# Redesigning a minibinder against a Streptomyces carrier domain

The binder covered a largely acidic surface on a carrier domain-containing protein from Streptomyces, where a helix with exposed hydrophobic side chains lay beside a stretch of loop and short helix. All structures and binding outcomes described here were computed, not measured.

Target sequence: MDVFAQLAETIVEKAPKVDSQKITREATLGALGVDSLAEVEIAQALERRLGFPVDDSHFVSRNTLGEIEGYLRRQEAAHLPKQGH

Starting binder, 94 residues: SITKEKLKKIYKFLKKVKKEHEKFYKKHSKKFSPRELYQYRKIKIMLIKILDFIKKTLGKDLSEDELEYNLERVEDIRDLILDAIEYLYKEVLQ

Structure prediction before any mutation:
């Protein structure tokens, strides 16, 4: 599963005014112009898309998308059944 | 405008919901499982964010179309918050 791609797609969906060319791992939500309601909307949509709990406390203006990706990968690992490889 | 009046009513309502959510914590938190504490905190953060968003929306000089779009988003997240509260409170009180 491409966690960063899912994060980027969800940002475009829930914050359509964001310049998609600025969606990089180094960008913060604040620098992208993501409002506080969009933070909730993004976390909720990611929980649906990814199928595991997503805590919206990690979706704050100061956090970079790389940091959020790291959180999401940790949540994925904690909630996926073991694979046979 | 009618849209601003709706936003103001939702703001006042959600402020009351936030106060009741805090009272629920004070009354019942000793019974919370770790998962219930997590859900309580998640709901509290959602309430803080939606209230901040409504206040900022009401303070901006937005077009009627922009206000209506923001109202729709607020109504959707309000309903999500209320559903989460209903589930959590029923679980804790059972």
């Amino acid at each position: 599963m491409d966690v960063f791609a899912q994060l980027a797609e969800t940002i475009v969906e829930k914050a359509p005014k964001v310049d998609s060319q600025k969606i990089t791992r180094e960008a913060t939500l604040g620098a992208l112009g993501v409002d506080s309601l969009a933070e909730v909307e993004i976390a909720q949509a990611l929980e649906r898309r990814l199928g595991f709990p997503v805590d919206d406390s990690h979706f704050v203006s100061r956090n970079t998308l790389g940091e959020i990706e790291g959180y999401l990968r940790r949540q994925e690992a904690a909630h996926l059944p073991k694979q046979g490889h | 405008s009618i849209t601003k009046e709706k936003l103001k009513k939702i703001y006042k309502f959600l402020k009351k919901v936030k106060k009741e959510h805090e009272k629920f914590y004070k009354k019942h938190s000793k019974k919370f499982s770790p998962r219930e504490l997590y859900q309580y905190r998640k709901i509290k953060i959602m309430l803080i964010k939606i209230l901040d968003f409504i206040k900022k929306t009401l303070g901006k000089d937005l077009s009627e179309d922009e206000l209506e779009y923001n109202l729709e988003r607020v109504e959707d997240i309000r309903d999500l918050i209320l559903d989460a509260i209903e589930y959590l409170y029923k679980e804790v009180l059972q």

The binder's second and third helices met the target's hydrophobic L37 and V40, along with the surrounding acids D35, E39, E41, E47, D55 and D56. Each candidate was made from the parent, the best design up to that point, and compared with it. Mutated residues always belong to the binder.

## The second helix and its neighbors

The first candidate carried K49V. The lysine lay against the target's S36, E39 and V40, formed a salt bridge with E39, and hydrogen-bonded to S36 and to the backbone of D56 and F59. The mutation was predicted to weaken binding greatly. No reliable placement of the binder emerged, probably because valine lacks both the reach and the charge for that site.

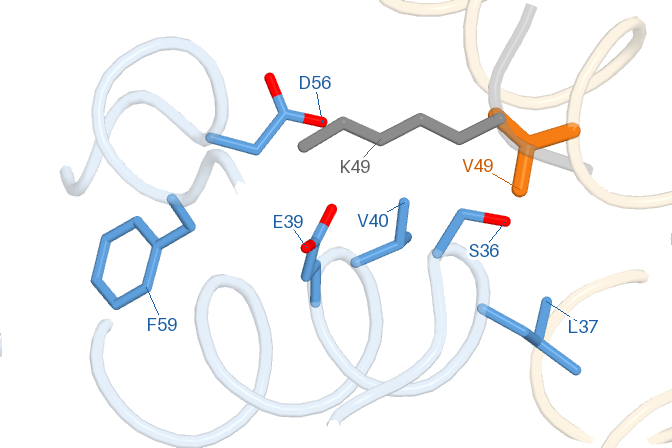
K49V is shown near the target's S36, E39, V40, D56 and F59, with the old side chain gray, the new one orange and target residues blue. The close-ups each come from a single predicted structure, whose polar contacts are dashed; a bond that most other predictions lack is treated as absent in the text.

Next came P34E with K42R. P34 had no consistent partner, while K42 formed a salt bridge with the target's E47. The modelled interface improved. R42 kept the bridge and added a hydrogen bond to the target's V54 backbone, while E34 made no lasting contact. Arginine's extra donors may have helped, but the pairing left the credit uncertain. Both mutations entered the parent.

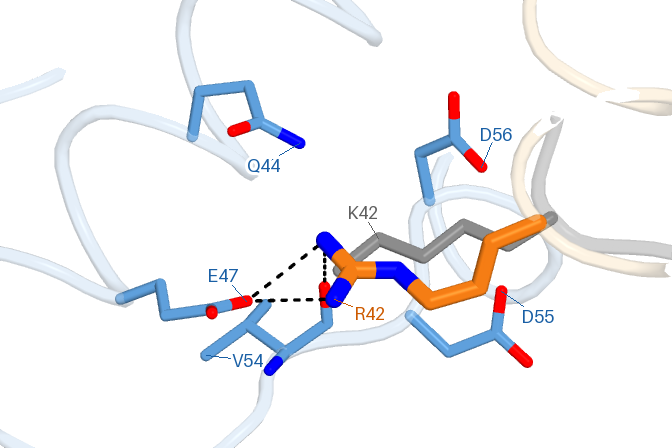
K42R is shown with the target's E47, V54 and nearby residues.

R42Y and V74I replaced that arginine and a third-helix valine that only grazed the target's L37. Together they were computed to be highly unfavorable. Y42 hydrogen-bonded to the target's Q44 and rested against D56, while I74 remained marginal. The binder's F53 also lost a backbone hydrogen bond to the target's S36. Giving up the E47 salt bridge was a plausible cause, though not an isolated one.

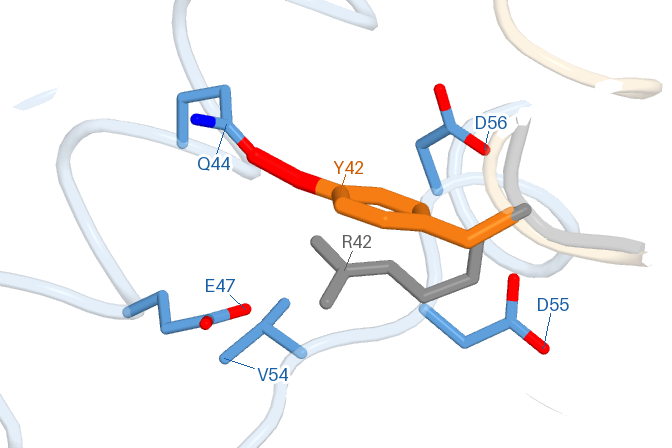
R42Y is shown with the target's Q44, E47 and D56.

Y38F removed the hydroxyl from a ring lying on the target's P53 and D55. It was predicted to be harmless, without any gain, and the parent was retained. F38 kept the same contacts, suggesting that the hydroxyl mattered little. The binder's R42 lost its bond to V54 at no evident cost.

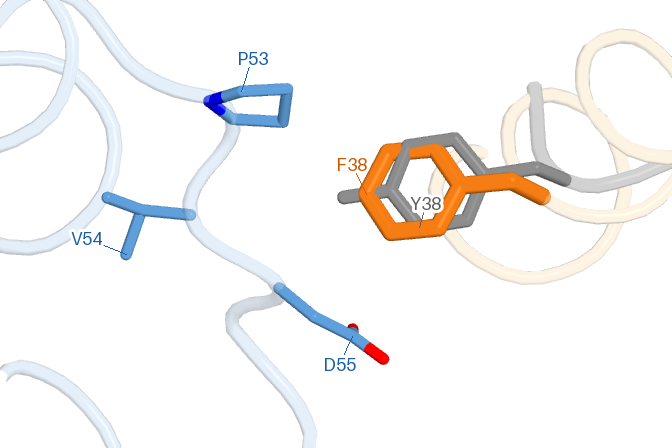
Y38F is shown beside the target's P53, V54 and D55.

Another candidate combined R42N and K49H, replacing the partners of the target's E47 and E39. The modelled interface deteriorated severely, leaving no trustworthy binding geometry. Both replacements were shorter and largely neutral, so either could have deprived the acidic surface of a needed charge.

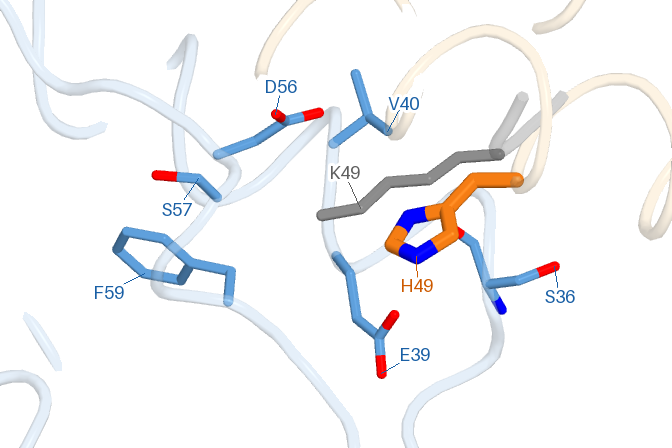
K49H is shown near the target's S36, E39, D56 and F59.

V74L enlarged the valine at the edge of the target's L37. Predicted binding was essentially unchanged, and the mutation was not kept. Leucine also just brushed L37, and some neighboring packing slipped, so the extra bulk apparently found nothing useful to fill.

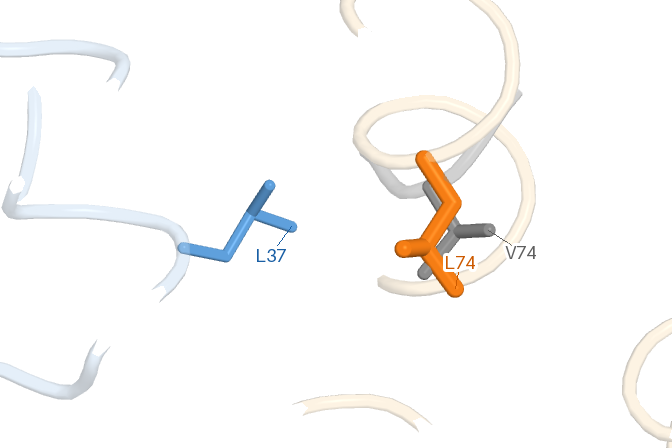
V74L is shown beside the target's L37.

K49R was paired with L80I, changing the lysine beside the target's E39 and a leucine resting on Q44. This was expected to hurt badly. Yet R49 kept most of the lysine's contacts and added a salt bridge to the target's D56, and I80 still met Q44. The backbone hydrogen bonds involving the target's S36 were lost at binder positions 49 and 53. Arginine may have been too bulky, but L80I could also have contributed.

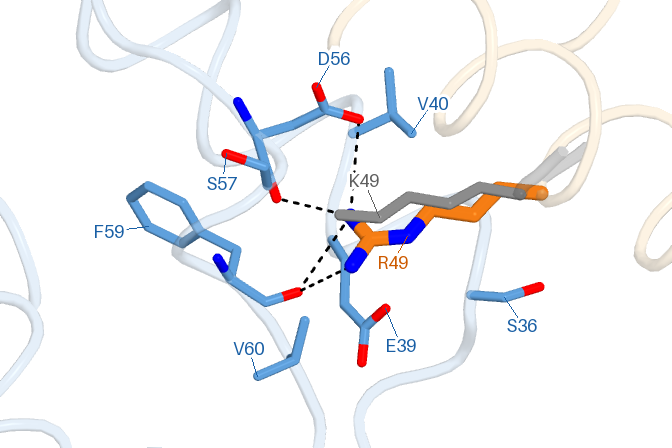
K49R is shown among the target's S36, E39, D56 and F59.

I45A and F53I shrank a pair of hydrophobic residues. I45 touched the target's S57, while F53 covered D35 and L37 and bonded to S36. The pair was predicted to be very harmful, and the binder could no longer be positioned with confidence. Lost packing was a likely reason, though neither mutation was tested alone.

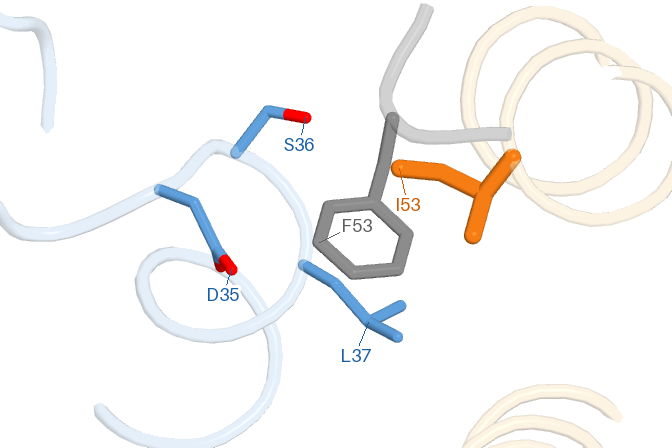
F53I is shown near the target's D35, S36 and L37.

Y38F returned with I45N, altering the contacts with the target's P53, D55 and S57. The combination was computed to be neutral and was set aside. F38 packed as tyrosine had, and N45 only skimmed the target. The binder's K49 gained a salt bridge to the target's D56, perhaps offsetting hydrogen bonds lost by R42 and F53.

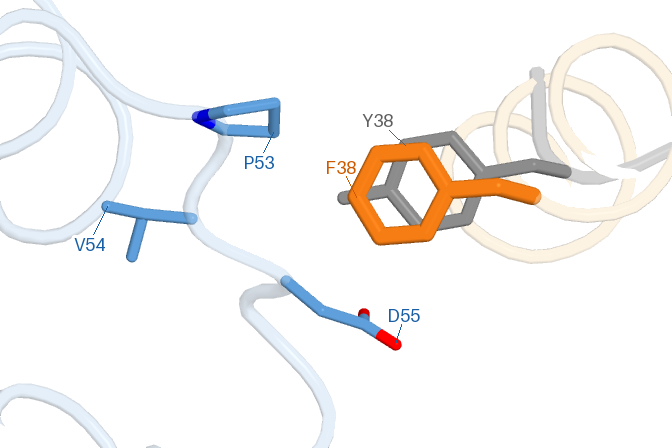
Y38F is shown with the target's P53, V54 and D55.

## The acids bordering the hydrophobic patch

M46R replaced a methionine that lay against the target's V40. It was predicted to strengthen binding. R46 preserved that contact and reached the target's D56 to form a salt bridge, although R42 lost its bond to V54. Arginine probably suited this boundary because its hydrocarbon stem could cover the valine while its charged tip met the acid. This candidate became the parent.

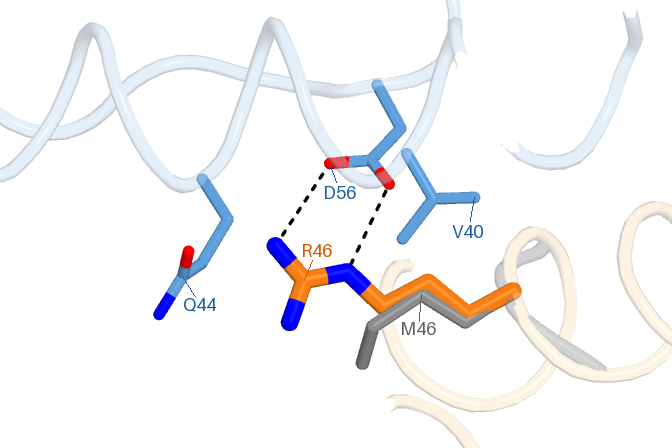
M46R is shown with the target's V40, Q44 and D56.

R42K restored the original residue opposite the target's E47. The modelled interface neither improved nor deteriorated, so the parent kept arginine. Lysine formed the same salt bridge, suggesting that either positive side chain sufficed in this background.

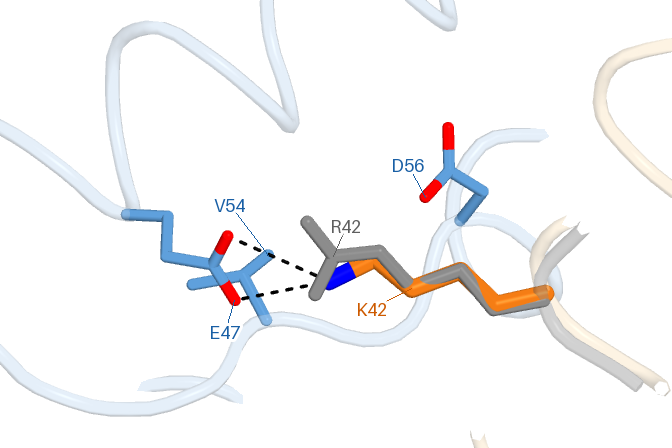
R42K is shown with the target's E47, V54 and D56.

K49I put a branched hydrocarbon in place of the lysine linking the target's S36, E39, D56 and F59. It was computed to be unfavorable. I49 touched S36 and V40 but made none of the polar bonds, and the binder's D52 lost its hydrogen bond to S36. Packing alone seemed a poor substitute for the charged amine.

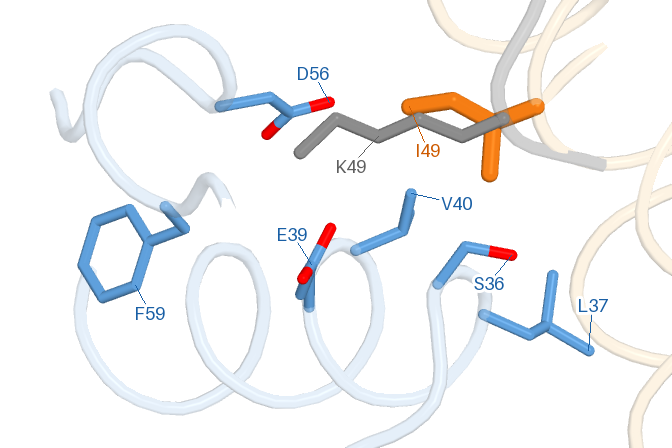
K49I is shown among the target's S36, E39, V40, D56 and F59.

R73Q and L80F changed the third helix, where R73 bridged the target's D35 and E41 and covered L37, and L80 met Q44. The candidate was predicted to weaken binding sharply. Q73 made only glancing contact with L37 and E41, while F80 stayed against Q44. The missing salt bridges offered the simplest explanation, although the larger ring at position 80 could not be cleared.

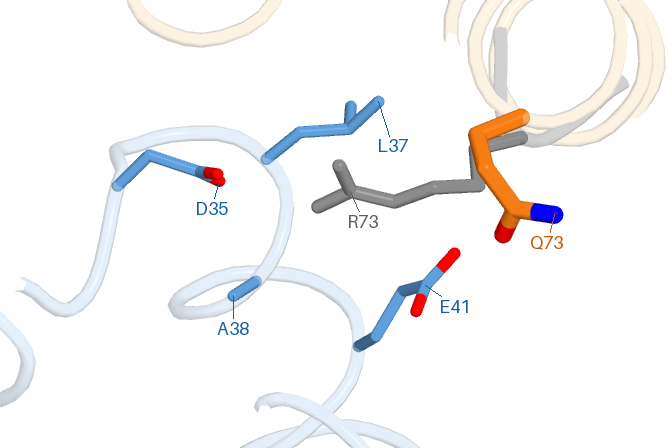
R73Q is shown near the target's D35, L37 and E41.

K49V was tried again, now with K56D. K49 held its network around the target's E39, whereas the binder's K56 had no regular partner. The pair was expected to hurt. This time V49 settled against the target's S36, L37 and V40, but the lysine's polar bonds were gone, probably accounting for the loss. The new aspartate made no persistent contact. With a different parent as well, the milder penalty could not be credited to K56D.

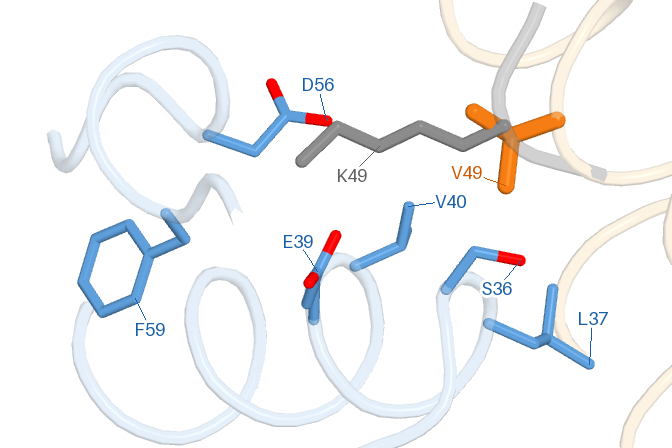
K49V is shown with the target's S36, L37, E39 and V40.

K49E reversed the charge facing the target's E39. The modelled interface deteriorated drastically. E49 touched only S36, and the binder lost both D52's bond to S36 and a salt bridge from its E66 to the target's K17. A carboxylate cannot donate hydrogen bonds to backbone carbonyls and was probably repelled by the nearby acids.

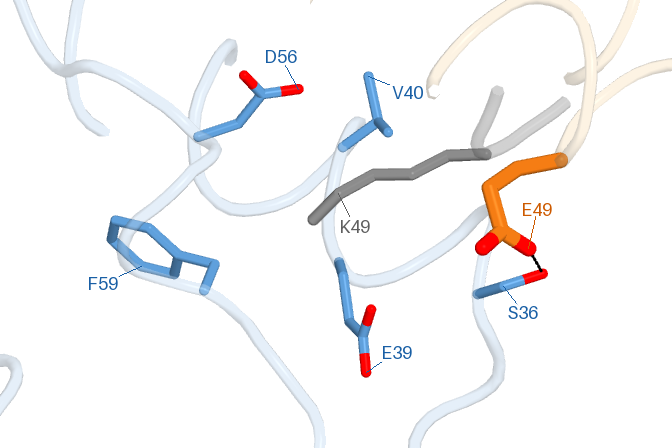
K49E is shown near the target's S36, E39 and D56.

## The flanks of the interface

I45N was combined with N70I. I45 rested on the target's S57, and N70 had no stable contact. The candidate was computed to be strongly unfavorable. N45 hydrogen-bonded to the target's D55 and I70 grazed L37, but the binder's K49 and D52 both lost their hold on S36. Since I45N had been tolerated in another background, N70I or the combination may have shifted the binder.

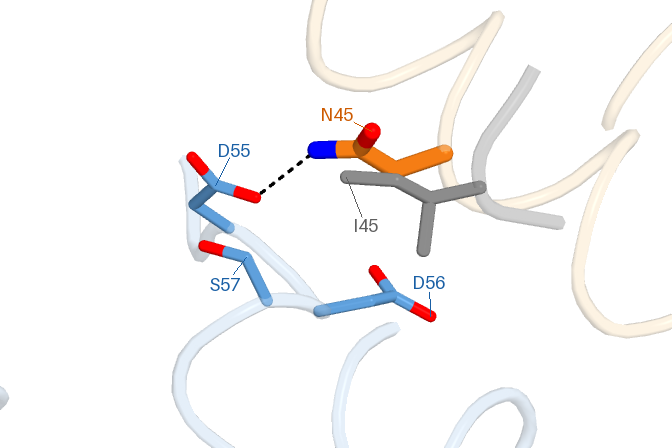
I45N is shown beside the target's D55, D56 and S57.

R73E placed an acid where arginine had bridged the target's D35 and E41. It was predicted to be severely harmful. Both bridges vanished, E73 sat close to the like-charged E41, and the binder's E66 lost the target's K17. Hydrogen bonds gained by the binder's Y38 and R46 apparently could not make up for the lost attraction and added repulsion.

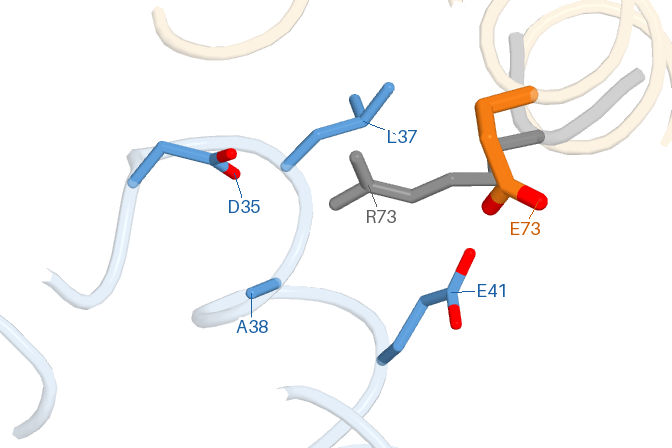
R73E is shown near the target's D35, L37 and E41.

Y38F was also paired with F53R. Y38 lay on the target's D55, while F53 covered D35 and L37 and bonded to S36. Binding was predicted to weaken. F38 touched P53 and D55, and R53 kept its packing and gained a salt bridge to D35, but the bond to S36 and the binder's E66 bridge to K17 disappeared. As Y38F had been neutral earlier, F53R was the likelier cause, perhaps because a ring covered L37 better.

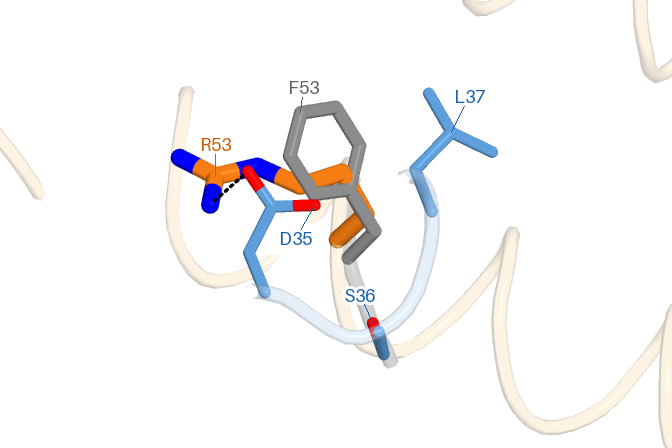
F53R is shown with the target's D35, S36 and L37.

## The whole interface

The best design carried P34E, K42R and M46R. It had a confidently modelled interface and was predicted to bind better than the starting binder.

Final binder: SITKEKLKKIYKFLKKVKKEHEKFYKKHSKKFSERELYQYRRIKIRLIKILDFIKKTLGKDLSEDELEYNLERVEDIRDLILDAIEYLYKEVLQ

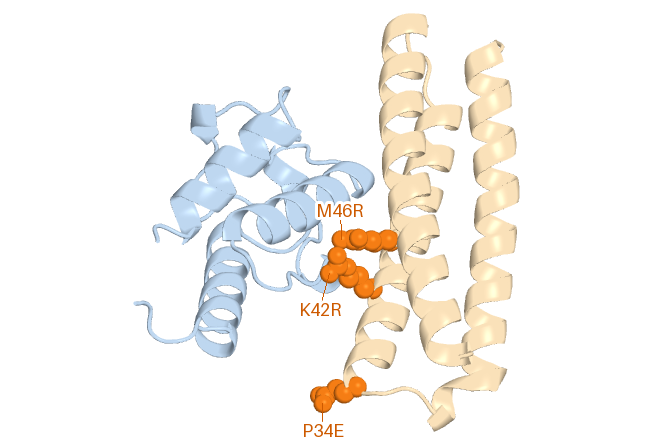
The final complex is shown with the target pale blue, the binder pale orange and the side chains that differ from the start as orange spheres.

The predictions favored long, positive side chains facing the target's acids: lysine at binder position 49 for E39 and the nearby backbone, arginine at 73 for D35 and E41, arginine at 46 for V40 and D56, and either residue at 42 for E47. These surrounded the binder's hydrophobic I50, F53 and I77, which covered the target's L37, although I50 and I77 were never varied. Position 38 accepted tyrosine or phenylalanine, and leucine at 74 offered no gain.

The predictions argued against acids at binder positions 49 and 73, and against every replacement tried for K49, including arginine in the one pairing tested. They also discouraged giving up the ring at 53 or disturbing the hydrogen bonds around the target's S36. A new salt bridge looked most useful when the existing packing and the bonds to S36 survived alongside it.